# Designing a minibinder for a glucose transporter subunit

The target is subunit IIA of a PTS glucose transporter from Micrococcales, or possibly one domain of it.

Target sequence: MMIFSPLSGERAPLSSIDDVAFSQKLLGDGVGVRPAGSIITAPVDGHVVMTFPTKHAIGLKSDAGVEILIHVGLDTVGMAGDGFDLLVETGQRVSVGDPLLTFDRDKIVAAQCDLVTVMIITNTDEFSEIKQIGTSWLEAGDPVLEAVAK

Starting binder, 91 residues: RTSSIFMMELEIGPGEEVEVTIFDGDKEAILRFTFDELLEDPDKPFVPVPVENDDFEDVQVSIAAESEYDDDGDLVLNLFVEVRAVEKEEQ

The two are predicted to dock like this:
């Protein structure tokens, strides 16, 4: 199962992310992206399973059963939705590359939050391996992770 | 002080109460919320959740709640909960 990068930027290994929930894979395996842009796009063909009223994160389930959390920035739940706009709603069908949300980089920086976007496969334990795909620079819509079936 | 994030998926129906205990190393906080509290204003950025906070100065909780009616006509909430435990609101 191929998973595509939700935005362009520099790949950040989870171990480099300054939050133990991500860096110790407590929520699952995945990848960070230090963003070059401000639009999050769908990393899989599937549907939206959840949105937060704080608009900083979104949950997806792929047609192949991969469950994905995309979390914009660190500690950004505390911004209470200021700087975030959802472009989709729960239950909505999406395809790779469809815009999901936008974020205001200046507001995140002004709130003293890390900009790194983290994408997590929340059902990691259902797969035999999560492989990192591609290089250190990512373009939105490029392959970035592979969830390998058992 | 450290921030802790966790996510959990819950299904909760009328009259139900959930208690969640958060651990971060030696630190602990206890969250309690009910179905009725979640319905009060599910579109608020933060859902007010009573917190027994032994080791944290501030706990921020955001809950994604989606309602459904089952085949019997009963309302059910599917919840995804993010918690951030901090010394004070700085973000």
């Amino acid at each position: 199962m191929m998973i595509f990068s939700p935005l362009s930027g520099e790949r950040a290994p989870l171990s480099s992310i300054d939050d133990v929930a991500f860096s110790q894979k407590l929520l699952g395996d995945g990848v960070g992206v230090r963003p070059a842009g401000s639009i999050i796009t769908a990393p899989v063909d599937g549907h939206v399973v959840m949105t937060f009223p704080t608009k900083h994160a979104i949950g997806l389930k792929s047609d192949a059963g991969v469950e994905i959390l995309i979390h914009v920035g660190l500690d950004t739940v505390g911004m209470a939705g200021d700087g975030f706009d959802l472009l989709v709603e729960t239950g909505q069908r999406v395809s790779v590359g469809d815009p999901l949300l936008t974020f205001d980089r200046d507001k995140i920086v002004a709130a003293q939050c890390d900009l790194v976007t983290v994408m997590i496969i929340t059902n990691t334990d259902e797969f035999s391996e999560i492989k990192q795909i591609g290089t250190s620079w990512l373009e939105a819509g490029d392959p970035v992770l592979e969830a390998v079936a058992k | 002080r450290t921030s802790s994030i966790f996510m959990m998926e819950l299904e909760i129906g009328p009259g139900e109460e959930v208690e969640v205990t958060i651990f971060d190393g030696d630190k602990e906080a206890i969250l309690r919320f009910t179905f009725d509290e979640l319905l009060e204003d599910p579109d608020k950025p933060f859902v007010p959740v009573p917190v027994e906070n032994d080791d944290f100065e501030d706990v921020q909780v955001s809950i994604a709640a989606e309602s459904e009616y089952d085949d019997d006509g009963d309302l059910v909430l599917n919840l995804f909960v993010e918690v951030r435990a901090v010394e004070k609101e700085e973000q």

The target's site combines greasy side chains, including F22, L27, M50, F52, L69 and V77, with polar ones such as T54, H56, H71 and D75. The binder meets it with strands 1, 4 and 5 and a loop. Every structure and binding outcome here is computed, not measured in an experiment.

A script chooses the substitutions, and each candidate is built from the best design so far and compared with it.

## The binder's strands

The first candidate changes A to I at position 65, on strand 4, where the alanine has no consistent contact with the target. The predicted verdict is stabilizing for binding, and this becomes the best design so far. The isoleucine only grazes the target's T51, while the binder's E82 now rests against target H71. Isoleucine suits β-strands, so the benefit may be indirect, through a firmer strand.

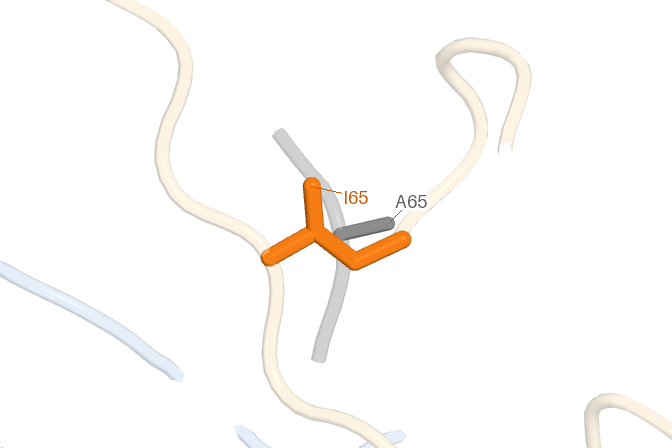
A to I at position 65, with the old side chain gray, the new one orange and no target residue (blue in these close-ups) near enough to draw. Only one of the repeated predictions is pictured each time, with dashes for its possible hydrogen bonds; the text follows the consensus of the predictions, so the two can differ.

Next comes A to G at position 64, where the alanine nestles against the target's M50 and F52. The thing to know about this substitution is that it greatly weakens the predicted interaction, so it is dropped. The binder no longer has a reliable placement. In this version of the design, the lost methyl group may have helped seat the strand.

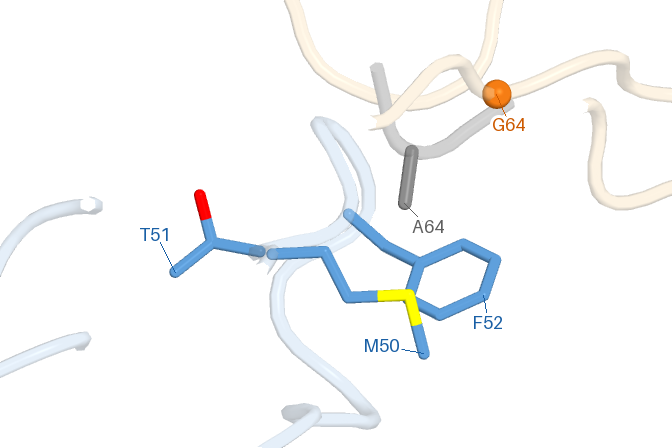
A to G at position 64, overlaid on the earlier pose, with target M50, T51 and F52.

The next candidate combines I to T at position 5, F to L at position 33, E to F at position 66 and F to I at position 80. Beforehand, I5 lies against target D19, F33 has no stable contact, E66 skims V49 and F80 leans on M50. Predicted affinity is much improved, and all four substitutions carry forward.

T5 hydrogen-bonds to target D75, F66 covers V49 and M50, and I80 reaches M50, F52 and L69, while L33 makes no lasting contact. The binder's M7 also picks up F22 and its E9 picks up L27, though R84 loses its packing against D75. Better coverage of greasy surface and a hydroxyl paired with a carboxylate are plausible reasons, but no single substitution can take the credit.

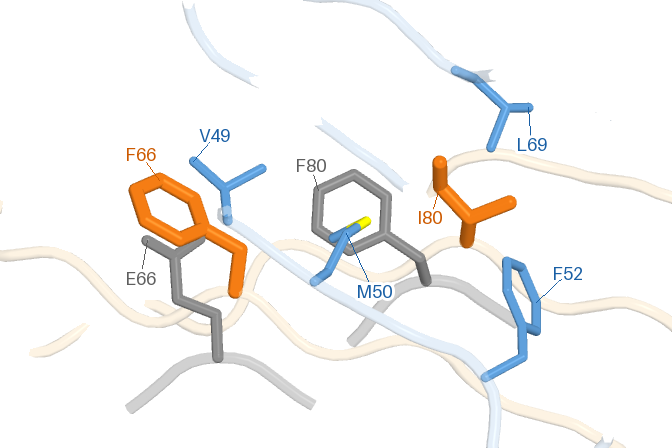
F to I at position 80 and E to F at position 66, with target V49, M50, F52 and L69.

## The loops and position 64

K to R at position 44 alters a loop residue that brushes the target's P53. The model finds this unfavorable for binding, and the lysine stays. Arginine keeps the positive charge but holds no regular contact. Losing so faint a touch does little to explain the result.

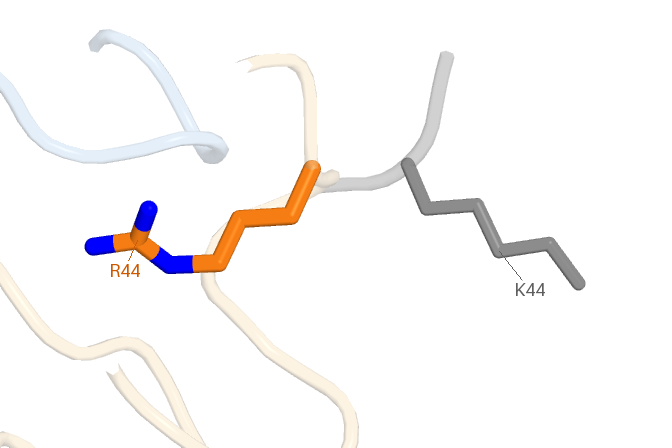
K to R at position 44, with the old binder overlaid on the new pose and no target residue near enough to draw.

Another candidate makes P to L at position 45, F to H at position 46, A to W at position 64 and R to Q at position 84. On the target, P45 contacts A80, F46 contacts T54 and A80, A64 contacts M50 and F52, and R84 contacts V77 and G78. Binding drops sharply, per the model, and the set is discarded. No dependable arrangement emerges. Tryptophan's bulk is one suspect, but the loop also loses a rigid proline and a greasy ring.

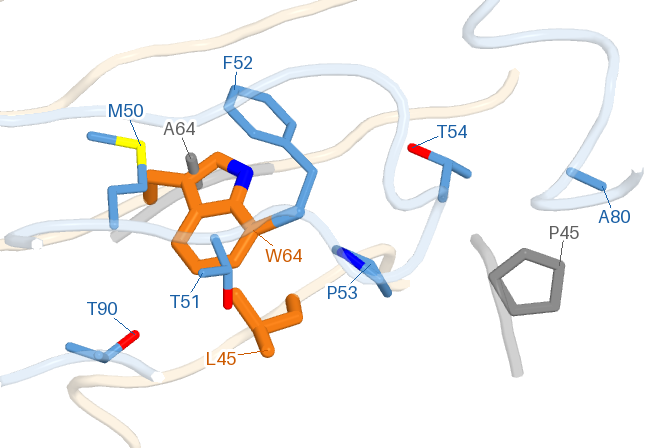
A to W at position 64 and P to L at position 45, with target residues including M50, F52, T54 and A80.

E to Y at position 40 replaces a loop residue in glancing contact with target T51. The computed verdict is strongly destabilizing for binding, so the glutamate remains. The tyrosine finds no consistent partner, and the contacts do not account for such a large loss.

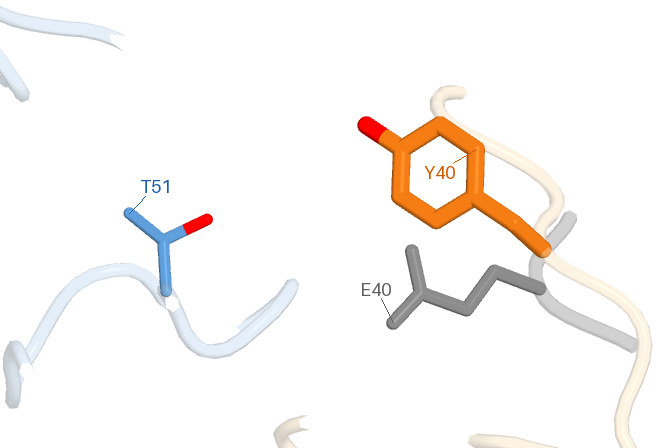
E to Y at position 40, with target T51.

A to L at position 64 puts a longer hydrophobic side chain where alanine meets target M50 and F52. This greatly weakens the predicted interaction and is not kept. The model cannot place the binder with confidence. Leucine matches the greasy chemistry here, so size is the likelier problem.

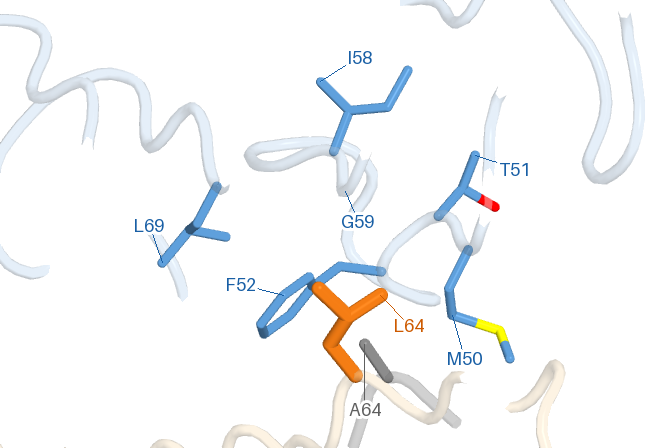
A to L at position 64, with target residues including M50, F52 and L69.

A to D at position 64 presents a negative charge to the same two target residues. Expected affinity is much reduced, and alanine stays. The binder's position becomes uncertain, perhaps because aspartate adds bulk and must also shed water to sit against a nonpolar surface.

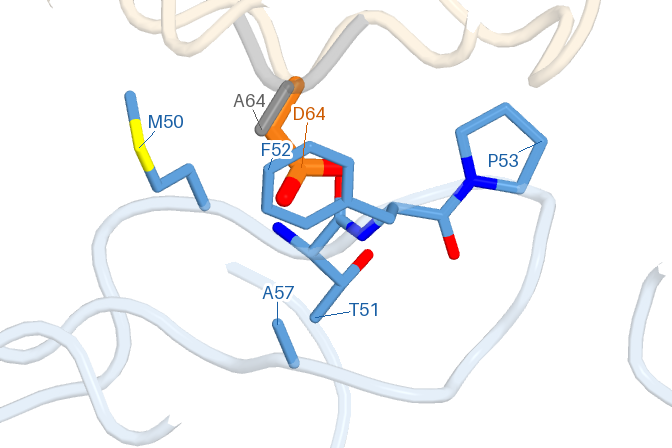
A to D at position 64, overlaid on the earlier pose, with target residues including M50, T51 and F52.

A to V at position 64 is a smaller step up from the methyl group touching M50 and F52. It is predicted to be highly unfavorable for binding and is set aside. Again there is no trustworthy complex. Valine branches right beside the backbone, which suggests that room runs out very close to the strand.

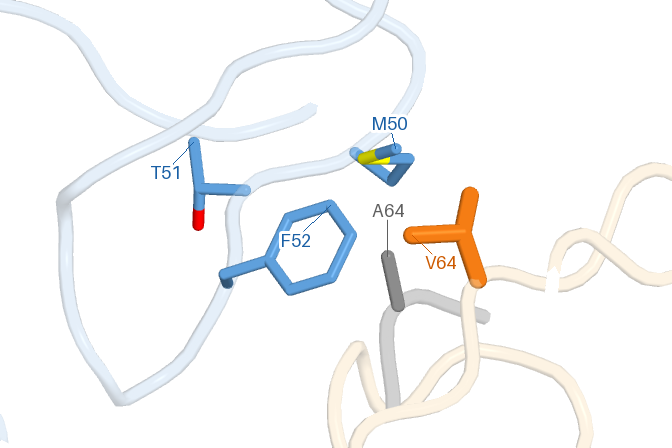
A to V at position 64, with target M50, T51 and F52.

A to K at position 64 offers that target pair a long, flexible, positive side chain. Modelled binding falls steeply, so the best design so far is unchanged. The binder fails to settle into a clear orientation. With both charges and the larger hydrophobic residues faring poorly, crowding is the simplest shared explanation.

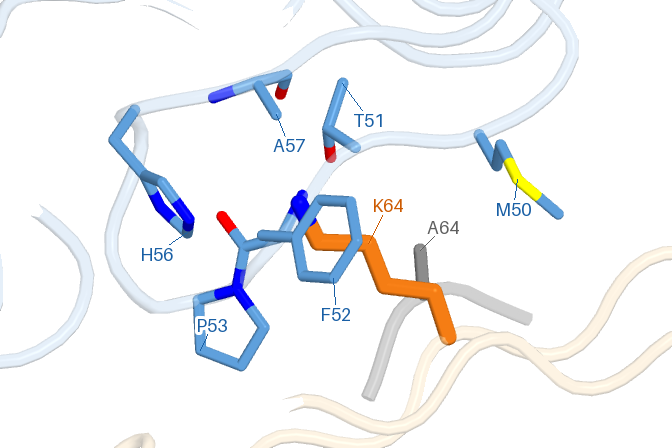
A to K at position 64, overlaid on the earlier pose, with target residues including M50, F52 and H56.

## Strand 1 and its surroundings

M to Y at position 7 replaces a side chain lying against the target's F22, L27 and H71. The prediction is strongly destabilizing for binding, and methionine is retained. Tyrosine touches A21 and L27 and hydrogen-bonds to H71, but gives up F22. The binder's E9 also loses L27, while R84 regains packing on D75. Flexible methionine probably fits this surface better than a rigid ring, even one that adds a hydrogen bond.

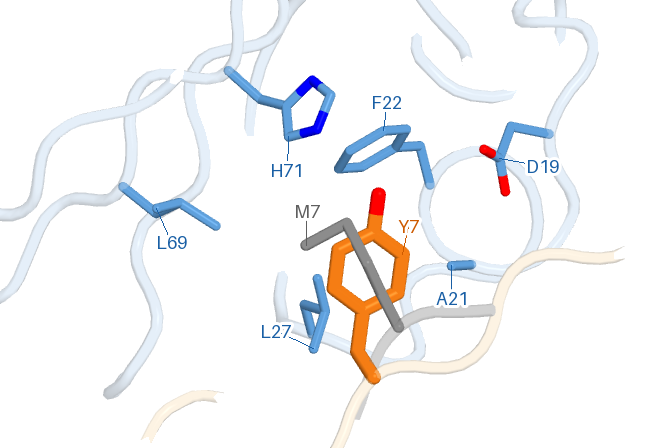
M to Y at position 7, with target residues including A21, F22, L27 and H71.

The next candidate joins T to Y at position 5, K to L at position 44, F to M at position 66 and I to F at position 80. Going in, T5 hydrogen-bonds to target D75, K44 grazes P53, F66 covers V49 and M50, and I80 touches M50, F52 and L69. The combination greatly weakens the computed interaction and is dropped.

Y5 and L44 have no lasting contacts, M66 keeps only V49, and F80 has the same partners as the isoleucine. Elsewhere, the binder's M7 loses F22 and H71 and its E9 loses L27, though R84 packs on D75. Strand 1 appears to loosen, but the cause cannot be pinned on one substitution.

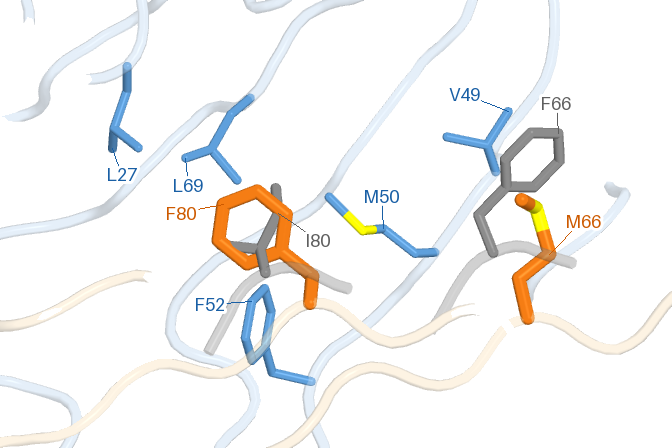
I to F at position 80 and F to M at position 66, with target residues including V49, M50, F52 and L69.

M to I at position 8, E to R at position 9 and D to N at position 43 arrive together. M8 skims target L27, E9 rests against it, and the loop residue D43 has no regular partner. Predicted affinity is reduced, and none is kept. R9 forms a salt bridge with target E67 and a hydrogen bond to the backbone of T122, while N43 brushes P53. Neither I8 nor R9 holds on to L27, which may outweigh the new polar contacts.

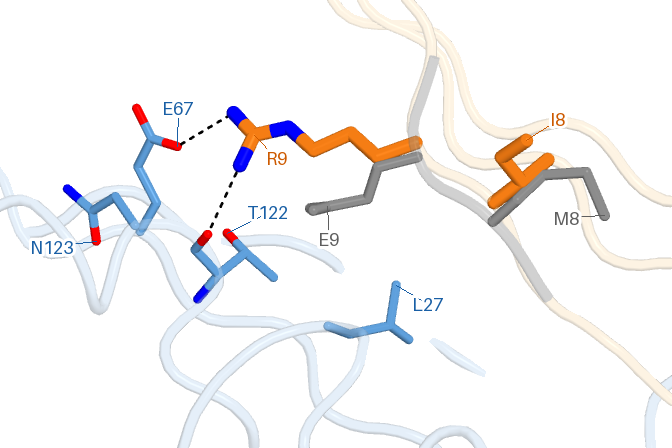
E to R at position 9 and M to I at position 8, with target L27, E67, T122 and N123.

## Around the target's polar residues

Now come E to A at position 40, S to A at position 62 and I to M at position 65. E40 lightly touches target T51, S62 sits against T54 and hydrogen-bonds to it, and I65 grazes V49 and M50. The model rates the set as very unfavorable for binding, so it goes no further. A40 has no stable contact, A62 lies against F52, and M65 just reaches M50. The missing serine hydroxyl is a reasonable suspect, though it is not tested alone.

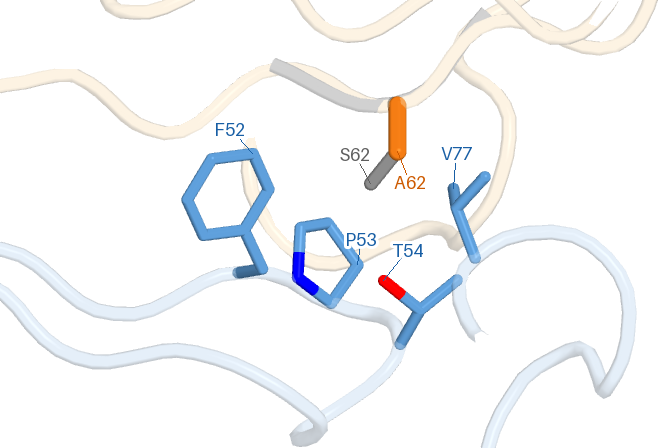
S to A at position 62, with target F52, P53, T54 and V77.

Another candidate makes F to L at position 46, V to L at position 47, I to E at position 80 and E to Q at position 82. F46 contacts target T54 and A80, V47 has no consistent partner, and I80 sits on M50, F52 and L69. E82 hydrogen-bonds to H56 and H71 and also touches V77. Binding plunges, per the model, and these substitutions are discarded. No convincing placement remains. A charge facing the greasy patch could be costly, as could neutralizing the histidines' partner.

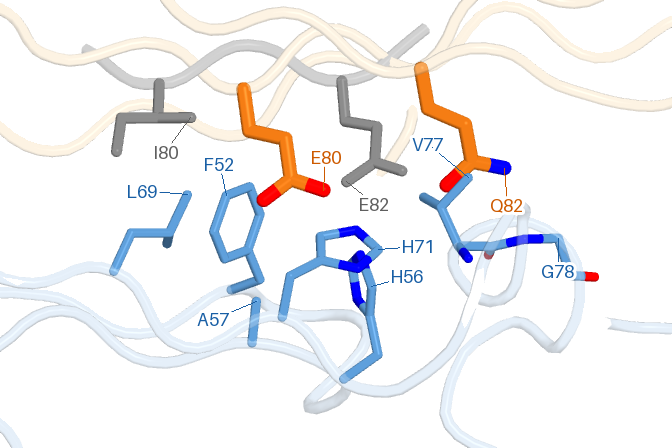
I to E at position 80 and E to Q at position 82, overlaid on the earlier pose, with target residues including F52, H56, L69 and H71.

The next set is T to W at position 5, P to I at position 45, I to G at position 63 and A to D at position 64. T5 hydrogen-bonds to target D75, P45 touches A80, I63 skims T51, F52 and P53, and A64 meets M50 and F52. The computed verdict is heavily destabilizing for binding, and nothing is carried forward. The complex is left poorly defined. Aspartate at position 64 has this effect alone, so little can be learned about the others.

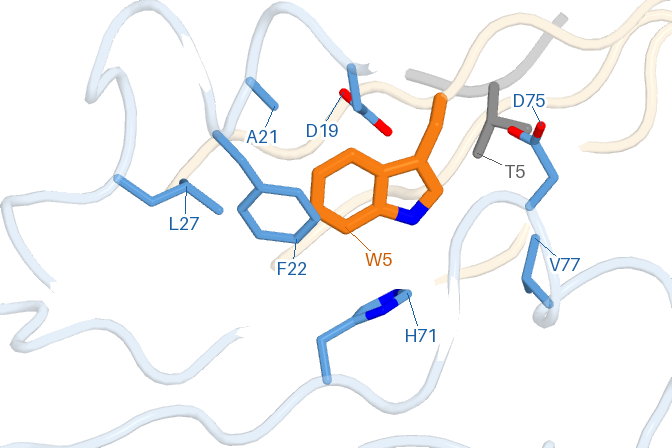
T to W at position 5, overlaid on the earlier pose, with target residues including D19, F22 and D75.

E to P at position 82 replaces the strand 5 glutamate that hydrogen-bonds to target H56 and H71 and lies against V77. This greatly weakens the predicted interaction, so glutamate stays. The model finds no secure way to dock the binder. Proline's side chain cannot make those hydrogen bonds and tends to disrupt strands, and either could explain the loss.

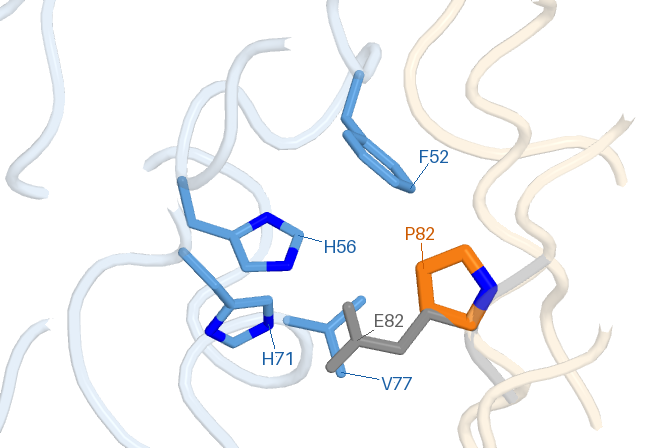
E to P at position 82, overlaid on the earlier pose, with target F52, H56, H71 and V77.

## Where strands 1 and 4 meet the target

This candidate combines E to R at position 9, L to V at position 10 and A to G at position 64. E9 rests on target L27, L10 has no regular contact, and A64 sits against M50 and F52. Predicted affinity is improved, and all three substitutions are kept.

R9 now lies against both L27 and T122 and hydrogen-bonds to the T122 backbone. V10 has no steady partner, and G64 only grazes M50, T51 and F52. Arginine keeps L27 this time, which may help, but its effect is not isolated. Glycine fared badly in the earlier design, so its acceptability seems to depend on the surrounding sequence, perhaps on contacts gained since then.

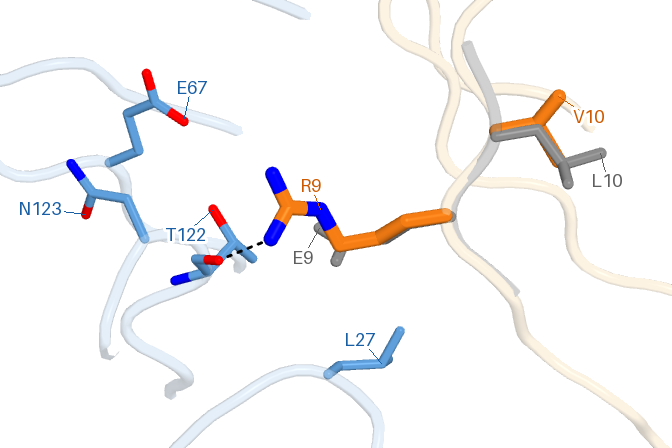
E to R at position 9 and L to V at position 10, with target L27, E67, T122 and N123.

## What this target wants

That last candidate is the best overall, with a confidently modelled interface and far better predicted binding than the starting design.

Final sequence: RTSSTFMMRVEIGPGEEVEVTIFDGDKEAILRLTFDELLEDPDKPFVPVPVENDDFEDVQVSIGIFSEYDDDGDLVLNLIVEVRAVEKEEQ

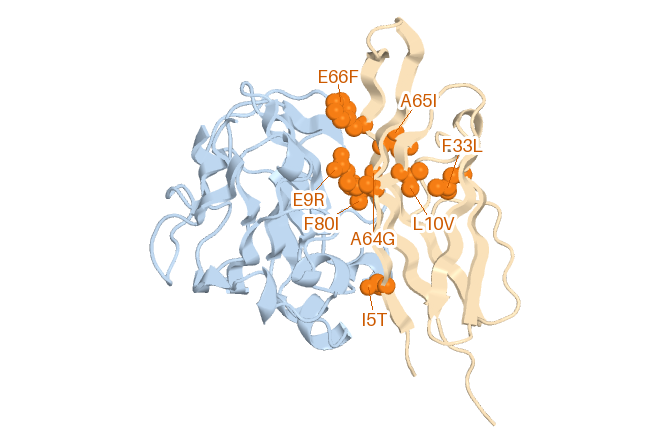
The final complex, with the target pale blue, the binder pale orange and side chains that differ from the start as orange spheres.

The predictions favor well-fitted hydrophobic side chains over the target's greasy surface. The binder's M7 lies on F22 and L27, I80 on M50 and F52, and F66 on V49 and K61, while loop residues P45 and F46 rest on A80. Strand-friendly I65 seems to help indirectly.

They also favor specific polar partners: small hydroxyl side chains at binder positions 5 and 62 for target D75 and T54, and glutamate at 82 for H56 and H71. Long side chains complete the interface, with the binder's R9 reaching L27 and T122 and its R84 lying on V77 and G78. Binder E68 forms a salt bridge with target K61, although it sits near the like charge of E67. Many of these positions are tested only in groups, or not at all.

Above all, the predictions favor keeping position 64 tiny: alanine, or glycine in a suitable sequence. They argue against anything larger there, tyrosine at 7 or 40, arginine at 44 and proline at 82, and less directly against a charge at 80 or a big ring at 5.